Biochemist: The target is a coiled-coil protein from Entamoeba histolytica.

Target sequence: MQTPENPEITELKNQLEQLKVQKNELVQKKEEIEKQKSSTYLKSLLQQQNKQINQNCSELISKLMSNEITFDEFSTKFIELKTNSHLNIMLMGK

Starting binder: SNLFEKLLEFKDDDDIKKKVKELVALFKDEIKDVVIIIYKGKNKKNGDDDDLEEEVEKLVDKFVKKIEKSLFKKMKKLIKILNN

Predicted starting complex, target first:
């Protein structure tokens, strides 16, 4: 027996190489999907946060009008809410 | 290529201030609407419309400037974090 390599071993090596390529393609596809899902999720989270900020602003106005909070308390909280809303809008690409 | 990549494009404080003013200016009308609601709810019946408009603009300007200052600080903090 003087052959350098058994044909059956060569075929197994080819199959291994094909599986390795297929694995690498699947890993790259998984990473691409995770990247896209993460960006979409973050934008959705920022939009959800801005929706909550708008509700909080409406509640803050109502509390001021009912004298439940002082104007100084309103101003401090309103400035923080609007600051966060503007930051979120900039982060979403606007 | 993420949401924060735009923050890395700012080169100095003047660039950041310019963007801050743009963002706050886009929403100045929303701030004015809130201020008008506040003054109407405070039962200000007897002011001249000119005097009311002046008081509204003064408060709007005060809020705009404070929001600009707060937003500038937050953006600088985020940019510092992203560059580390």
């Amino acid at each position: 027996m003087q052959t350098p390599e058994n044909p059956e071993i060569t075929e197994l090596k080819n199959q291994l190489e094909q599986l390795k390529v297929q694995k690498n393609e699947l890993v790259q596809k998984k990473e691409e999907i995770e990247k896209q899902k993460s960006s979409t999720y973050l934008k959705s989270l920022l939009q959800q946060q801005n929706k909550q900020i708008n509700q909080n602003c409406s509640e803050l106005i109502s509390k001021l009008m009912s004298n439940e909070i002082t104007f100084d308390e309103f101003s401090t909280k309103f400035i923080e809410l609007k600051t966060n809303s503007h930051l979120n809008i900039m982060l979403m690409g606007k | 290529s993420n949401l924060f990549e735009k923050l890395l494009e700012f080169k100095d404080d003047d660039d950041i201030k310019k963007k801050v003013k743009e963002l706050v200016a886009l929403f100045k009308d929303e701030i004015k609407d809130v201020v008008i609601i506040i003054y109407k709810g405070k039962n200000k019946k007897n002011g001249d419309d000119d005097d009311l408009e002046e008081e509204v603009e003064k408060l709007v300007d005060k809020f705009v400037k404070k929001i600009e200052k707060s937003l500038f600080k937050k953006m600088k903090k985020l940019i510092k974090i992203l560059n580390n």

All structures and outcomes here are computed, not measured.

What does L3->Y/F4->I/K66->L do to the binder?

Structural biologist: This mutant is predicted to be tolerated, with no real gain, so the start remains our reference. Y3 gives up target L42 but keeps K43 and reaches L91, M92 and G93. The smaller I4 loses target L91, while L66 meets target I79 as the lysine did. Gains and losses may cancel.

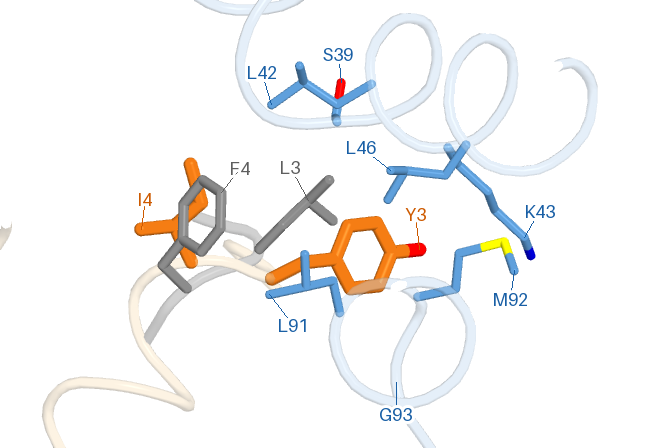
Binder replacements L3->Y/F4->I near target L42, K43 and L91, with old side chains gray, new ones orange and target residues blue. These views use one predicted model apiece and draw its polar contacts as dashes; the description keeps to bonds found in a majority of the models.

Biochemist: And V34->F, in the second helix?

Structural biologist: It is predicted to be damaging. Valine rests against target I61 and F78; phenylalanine keeps both and adds K82. The contacts don't explain the decline, though the ring may be too bulky.

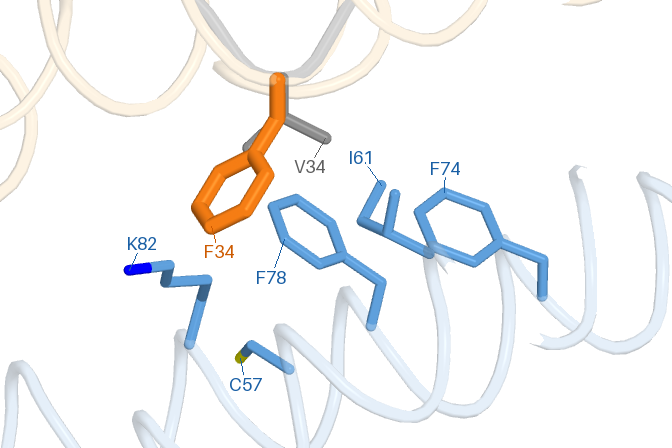
V34->F beside target I61, F78 and K82.

Biochemist: What about L59->D, in the third helix?

Structural biologist: The prediction is severely damaging. Leucine lies against target F71, and aspartate loses that contact. A short, charged side chain is probably a poor partner for the aromatic ring.

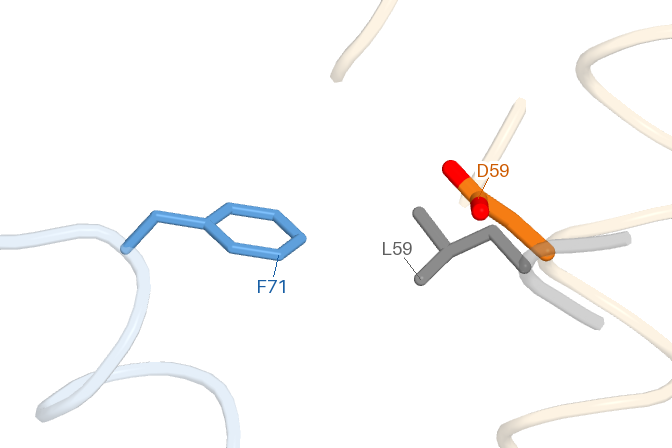
L59->D with target F71.

Biochemist: How does L3->P fare?

Structural biologist: It is predicted to be advantageous and becomes the reference. Proline retains leucine's contacts with target L42 and K43 and adds S39 and L91, while binder S1 gains a backbone hydrogen bond to target S39. Proline often suits the start of a helix, and may settle this end against the target.

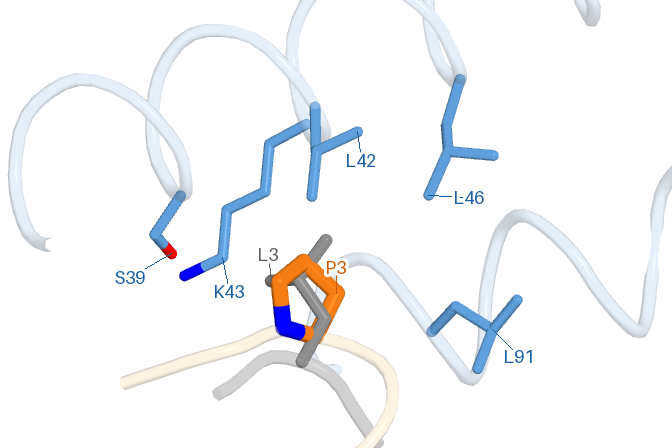
L3->P among target S39, L42, K43 and L91.

Biochemist: What happens with L23->A/F27->A/E30->P?

Structural biologist: Together they are predicted to be damaging. A23 still meets target M90, but A27 only grazes H86, where phenylalanine covered H86 and I89. P30 loses the salt bridge to target K82, and a mid-helix proline may also distort the backbone. No single replacement can be blamed.

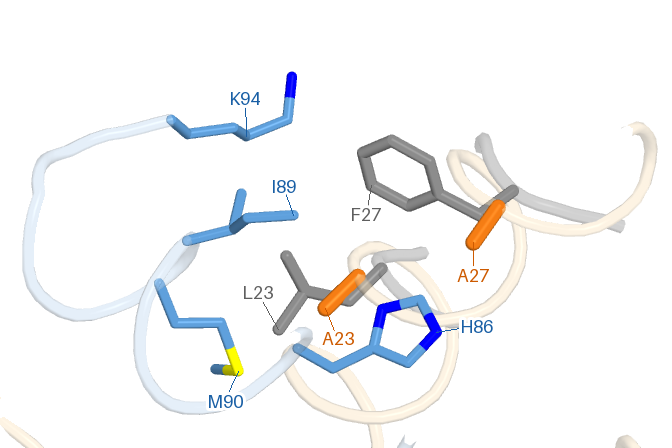
L23->A/F27->A near target H86, I89 and M90.

Biochemist: And L59->F?

Structural biologist: That is predicted to be highly damaging. Phenylalanine touches target F71 just as leucine does, but binder F63 loses target I79. The larger ring may disturb its neighbours, so hydrophobicity alone seems insufficient here.

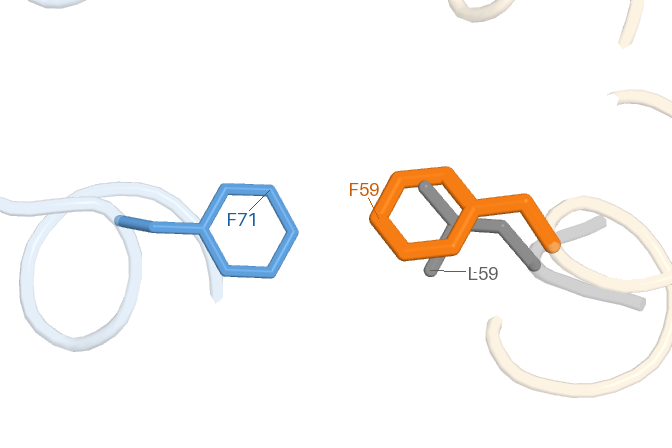
L59->F beside target F71.

Biochemist: What comes of S1->Q/L59->K/F63->Y?

Structural biologist: A strongly damaging effect is predicted. Q1 keeps the backbone hydrogen bond to target S39, but K59 hardly reaches F71. Y63 holds target S75, F78 and I79 and hydrogen-bonds to S75, yet loses F71. Uncovering that ring is a plausible cause, though the replacements aren't separated.

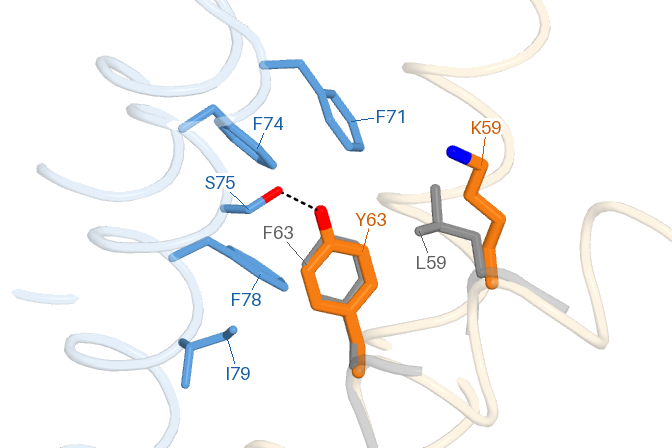
L59->K/F63->Y with target F71, S75, F78 and I79.

Biochemist: How about L7->W/L23->M/M75->L?

Structural biologist: These are predicted to be tolerated, leaving the reference unchanged. W7 keeps target M90 and L91, M23 spreads from M90 to H86, I89 and K94, and L75 sits more firmly on L87 and M90. Possibly offsetting this, binder S1 loses its hydrogen bond, P3 loses target K43, and binder K19 loses M90.

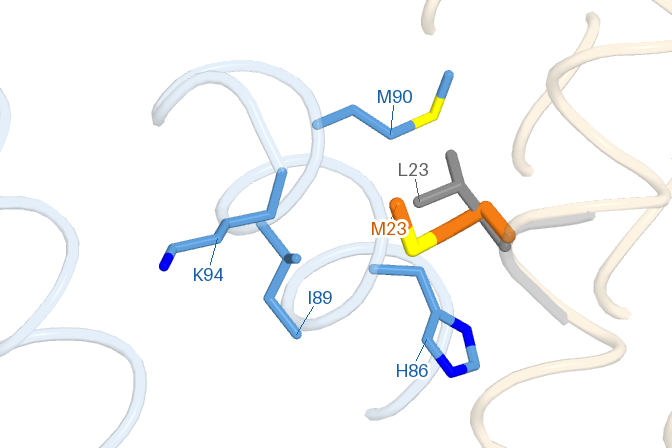
L23->M among target H86, I89, M90 and K94.

Biochemist: And K6->L/F27->K/M75->L?

Structural biologist: Again the mutant is predicted to be tolerated, without displacing the reference. L6 loosens the contact with target G93, while L75 firms up against M90. K27 meets target H86 and I89 as phenylalanine did, presumably through its methylene chain, so a ring seems optional there.

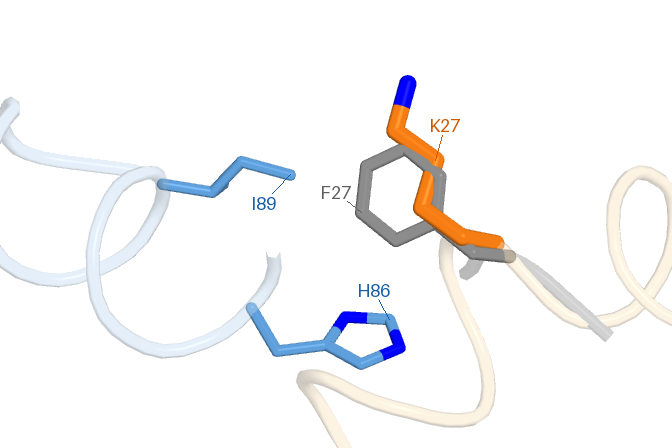
F27->K beside target H86 and I89.

Biochemist: What does I38->D do?

Structural biologist: It is predicted to be very damaging. Isoleucine fits against target L64, F71 and F74, whereas aspartate keeps only F71, which binder L59 now loses. Placing a carboxylate in this oily patch probably costs water contacts that nothing there replaces.

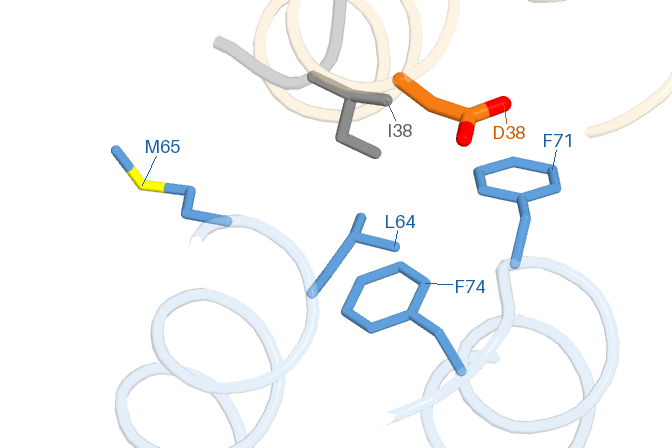
I38->D with target L64, F71 and F74.

Biochemist: And G41->N, about a turn along?

Structural biologist: The prediction has it tolerated, and it isn't carried forward. Glycine scarcely meets target M65 and asparagine rests against it, but that added contact makes no clear difference.

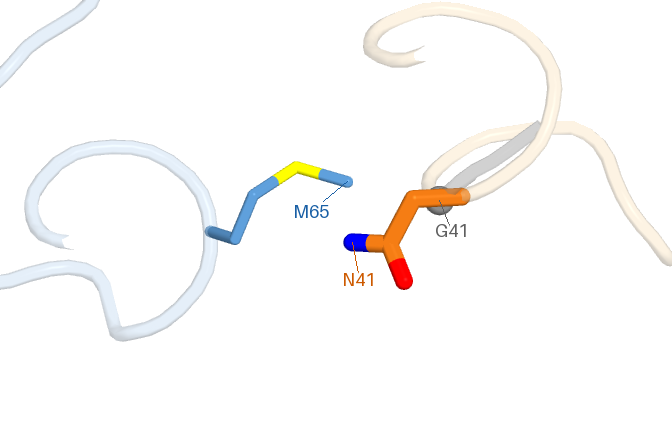
G41->N beside target M65.

Biochemist: What about L23->T/K42->R/L59->Q?

Structural biologist: This combination is predicted to be advantageous, making it the new reference. Position 23 shifts from target M90 to H86, and binder L7 also leaves M90. R42 lies against target M65, where lysine had no stable contact. Q59 keeps target F71, perhaps because glutamine is uncharged and close to leucine in size. The credit belongs to the set.

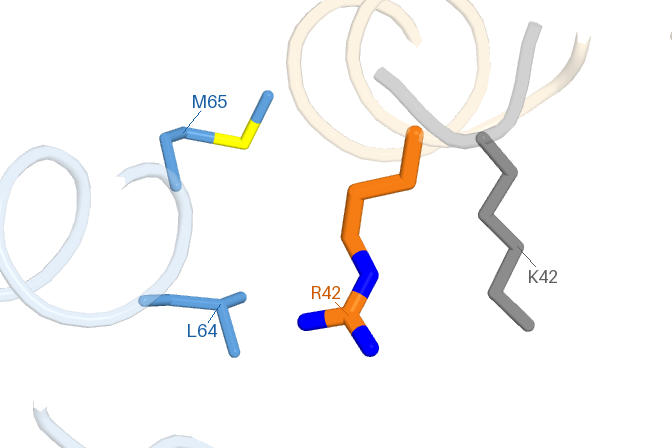
K42->R near target L64 and M65.

Biochemist: How does I67->S turn out?

Structural biologist: It is predicted to be severely damaging. Isoleucine fills the space by target I79 and K82; serine only brushes I79 and T83. Binder V34, R42 and F63 also lose target I61, M65 and F78, respectively, suggesting that this hydrophobic side chain helps seat both helices.

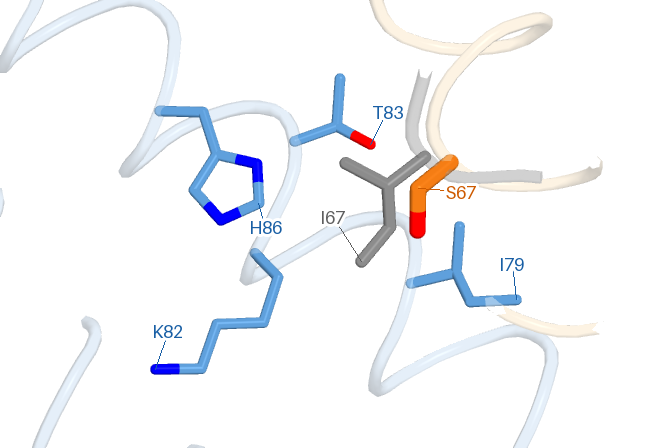
I67->S among target I79, K82 and T83.

Biochemist: And V24->S/Q59->F/K66->L?

Structural biologist: The mutant is predicted to be damaging. S24 loses valine's contact with target H86, while F59 and L66 retain F71 and I79. Phenylalanine at 59 is a suspect, given its earlier result alone, but the serine could contribute.

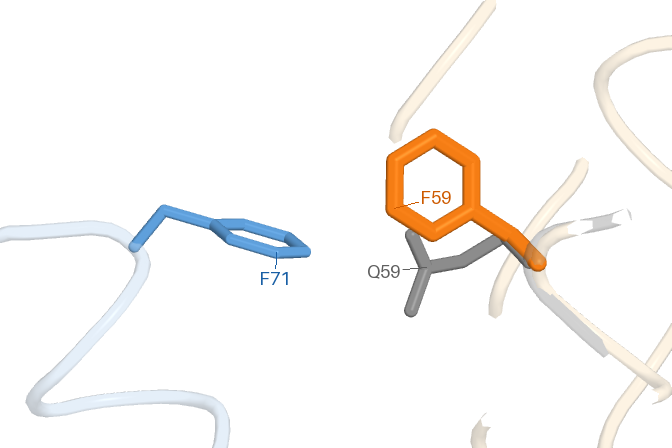
Q59->F beside target F71.

Biochemist: What is the effect of L71->V in the binder?

Structural biologist: It is predicted to be tolerated, and the reference stays. Valine keeps target T83 but loses L87. Binder K74 picks up L87, and binder V20 and T23 gain target M90 and I89, which may compensate.

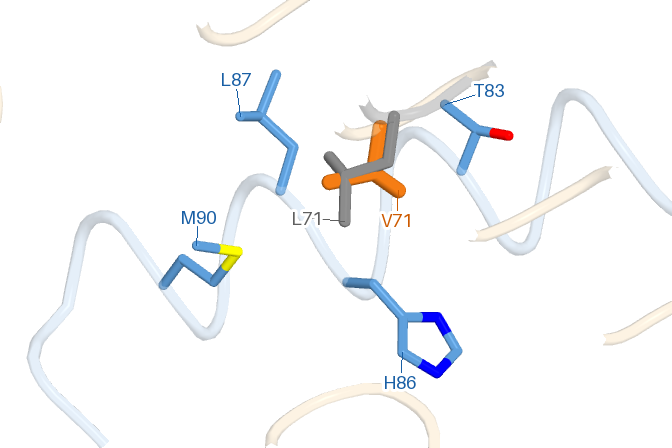
L71->V near target T83 and L87.

Biochemist: What about N2->S/R42->L/F63->M?

Structural biologist: Here the prediction is damaging. Position 2 stays marginal, L42 keeps target M65, and M63 keeps S75, F78 and I79. Further along, binder S70 loses its hydrogen bond to target T83, and binder L71 leaves T83 too. Flexible methionine may position the helix less well than phenylalanine, but it isn't tested alone.

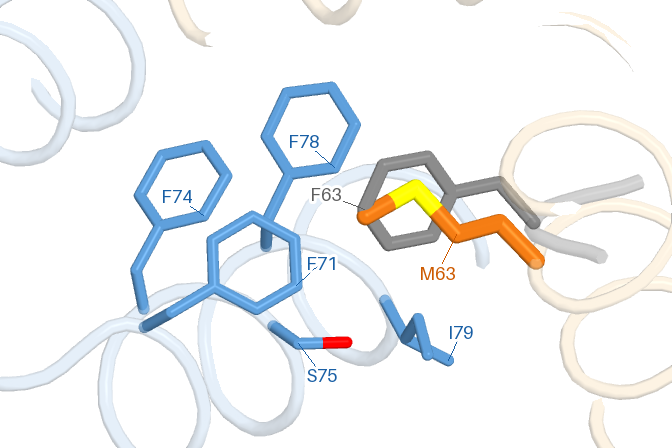
F63->M with target S75, F78 and I79.

Biochemist: And L78->I?

Structural biologist: That replacement is predicted to be tolerated, with no advantage over the reference. Both side chains meet target L87, which binder K74 now also touches. Either branching pattern seems to fit.

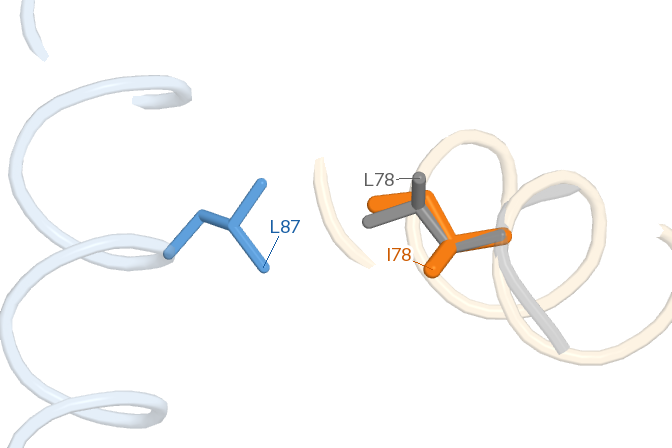
L78->I beside target L87.

Biochemist: Which design is best overall?

Structural biologist: The one carrying L3->P/L23->T/K42->R/L59->Q. It is predicted to be far better than the start, with a confidently modelled interface.

Final binder: SNPFEKLLEFKDDDDIKKKVKETVALFKDEIKDVVIIIYKGRNKKNGDDDDLEEEVEKQVDKFVKKIEKSLFKKMKKLIKILNN

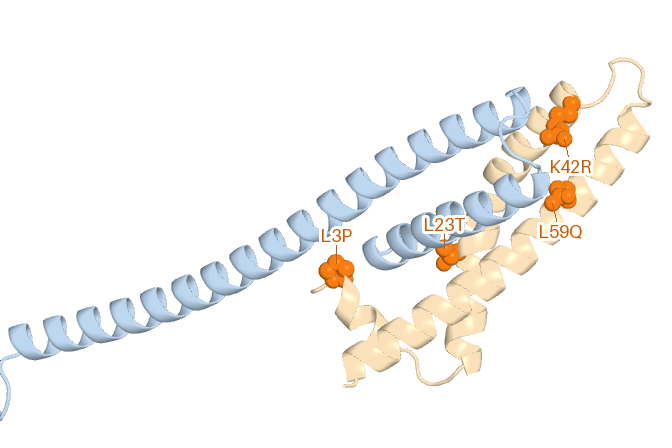
The final complex, with the target pale blue, the binder pale orange and side chains that differ from the start as orange spheres.

Biochemist: So what does this target want from a binder?

Structural biologist: The predictions favor well-fitted hydrophobic side chains along its helical face. Binder I38 covers target L64 and F74, V34 covers I61 and F78, F63 covers S75, F78 and I79, and I67 covers I79 and K82. Opposite target F71, position 59 does best with a medium-sized, uncharged residue, either leucine or glutamine, the latter seen alongside T23 and R42. Proline is favored at binder position 3, against target S39, L42, K43 and L91.

The best model also keeps salt bridges from binder E30 to target K82 and binder K74 to target E80, plus a hydrogen bond from binder S70 to target T83, though none is tested alone. Binder positions 41, 71 and 78 allow some variation.

The predictions argue against aspartate at 38 or 59, serine at 67, and phenylalanine at 34 or 59. Extra contacts do not reliably help; a side chain's size and chemistry appear to matter more.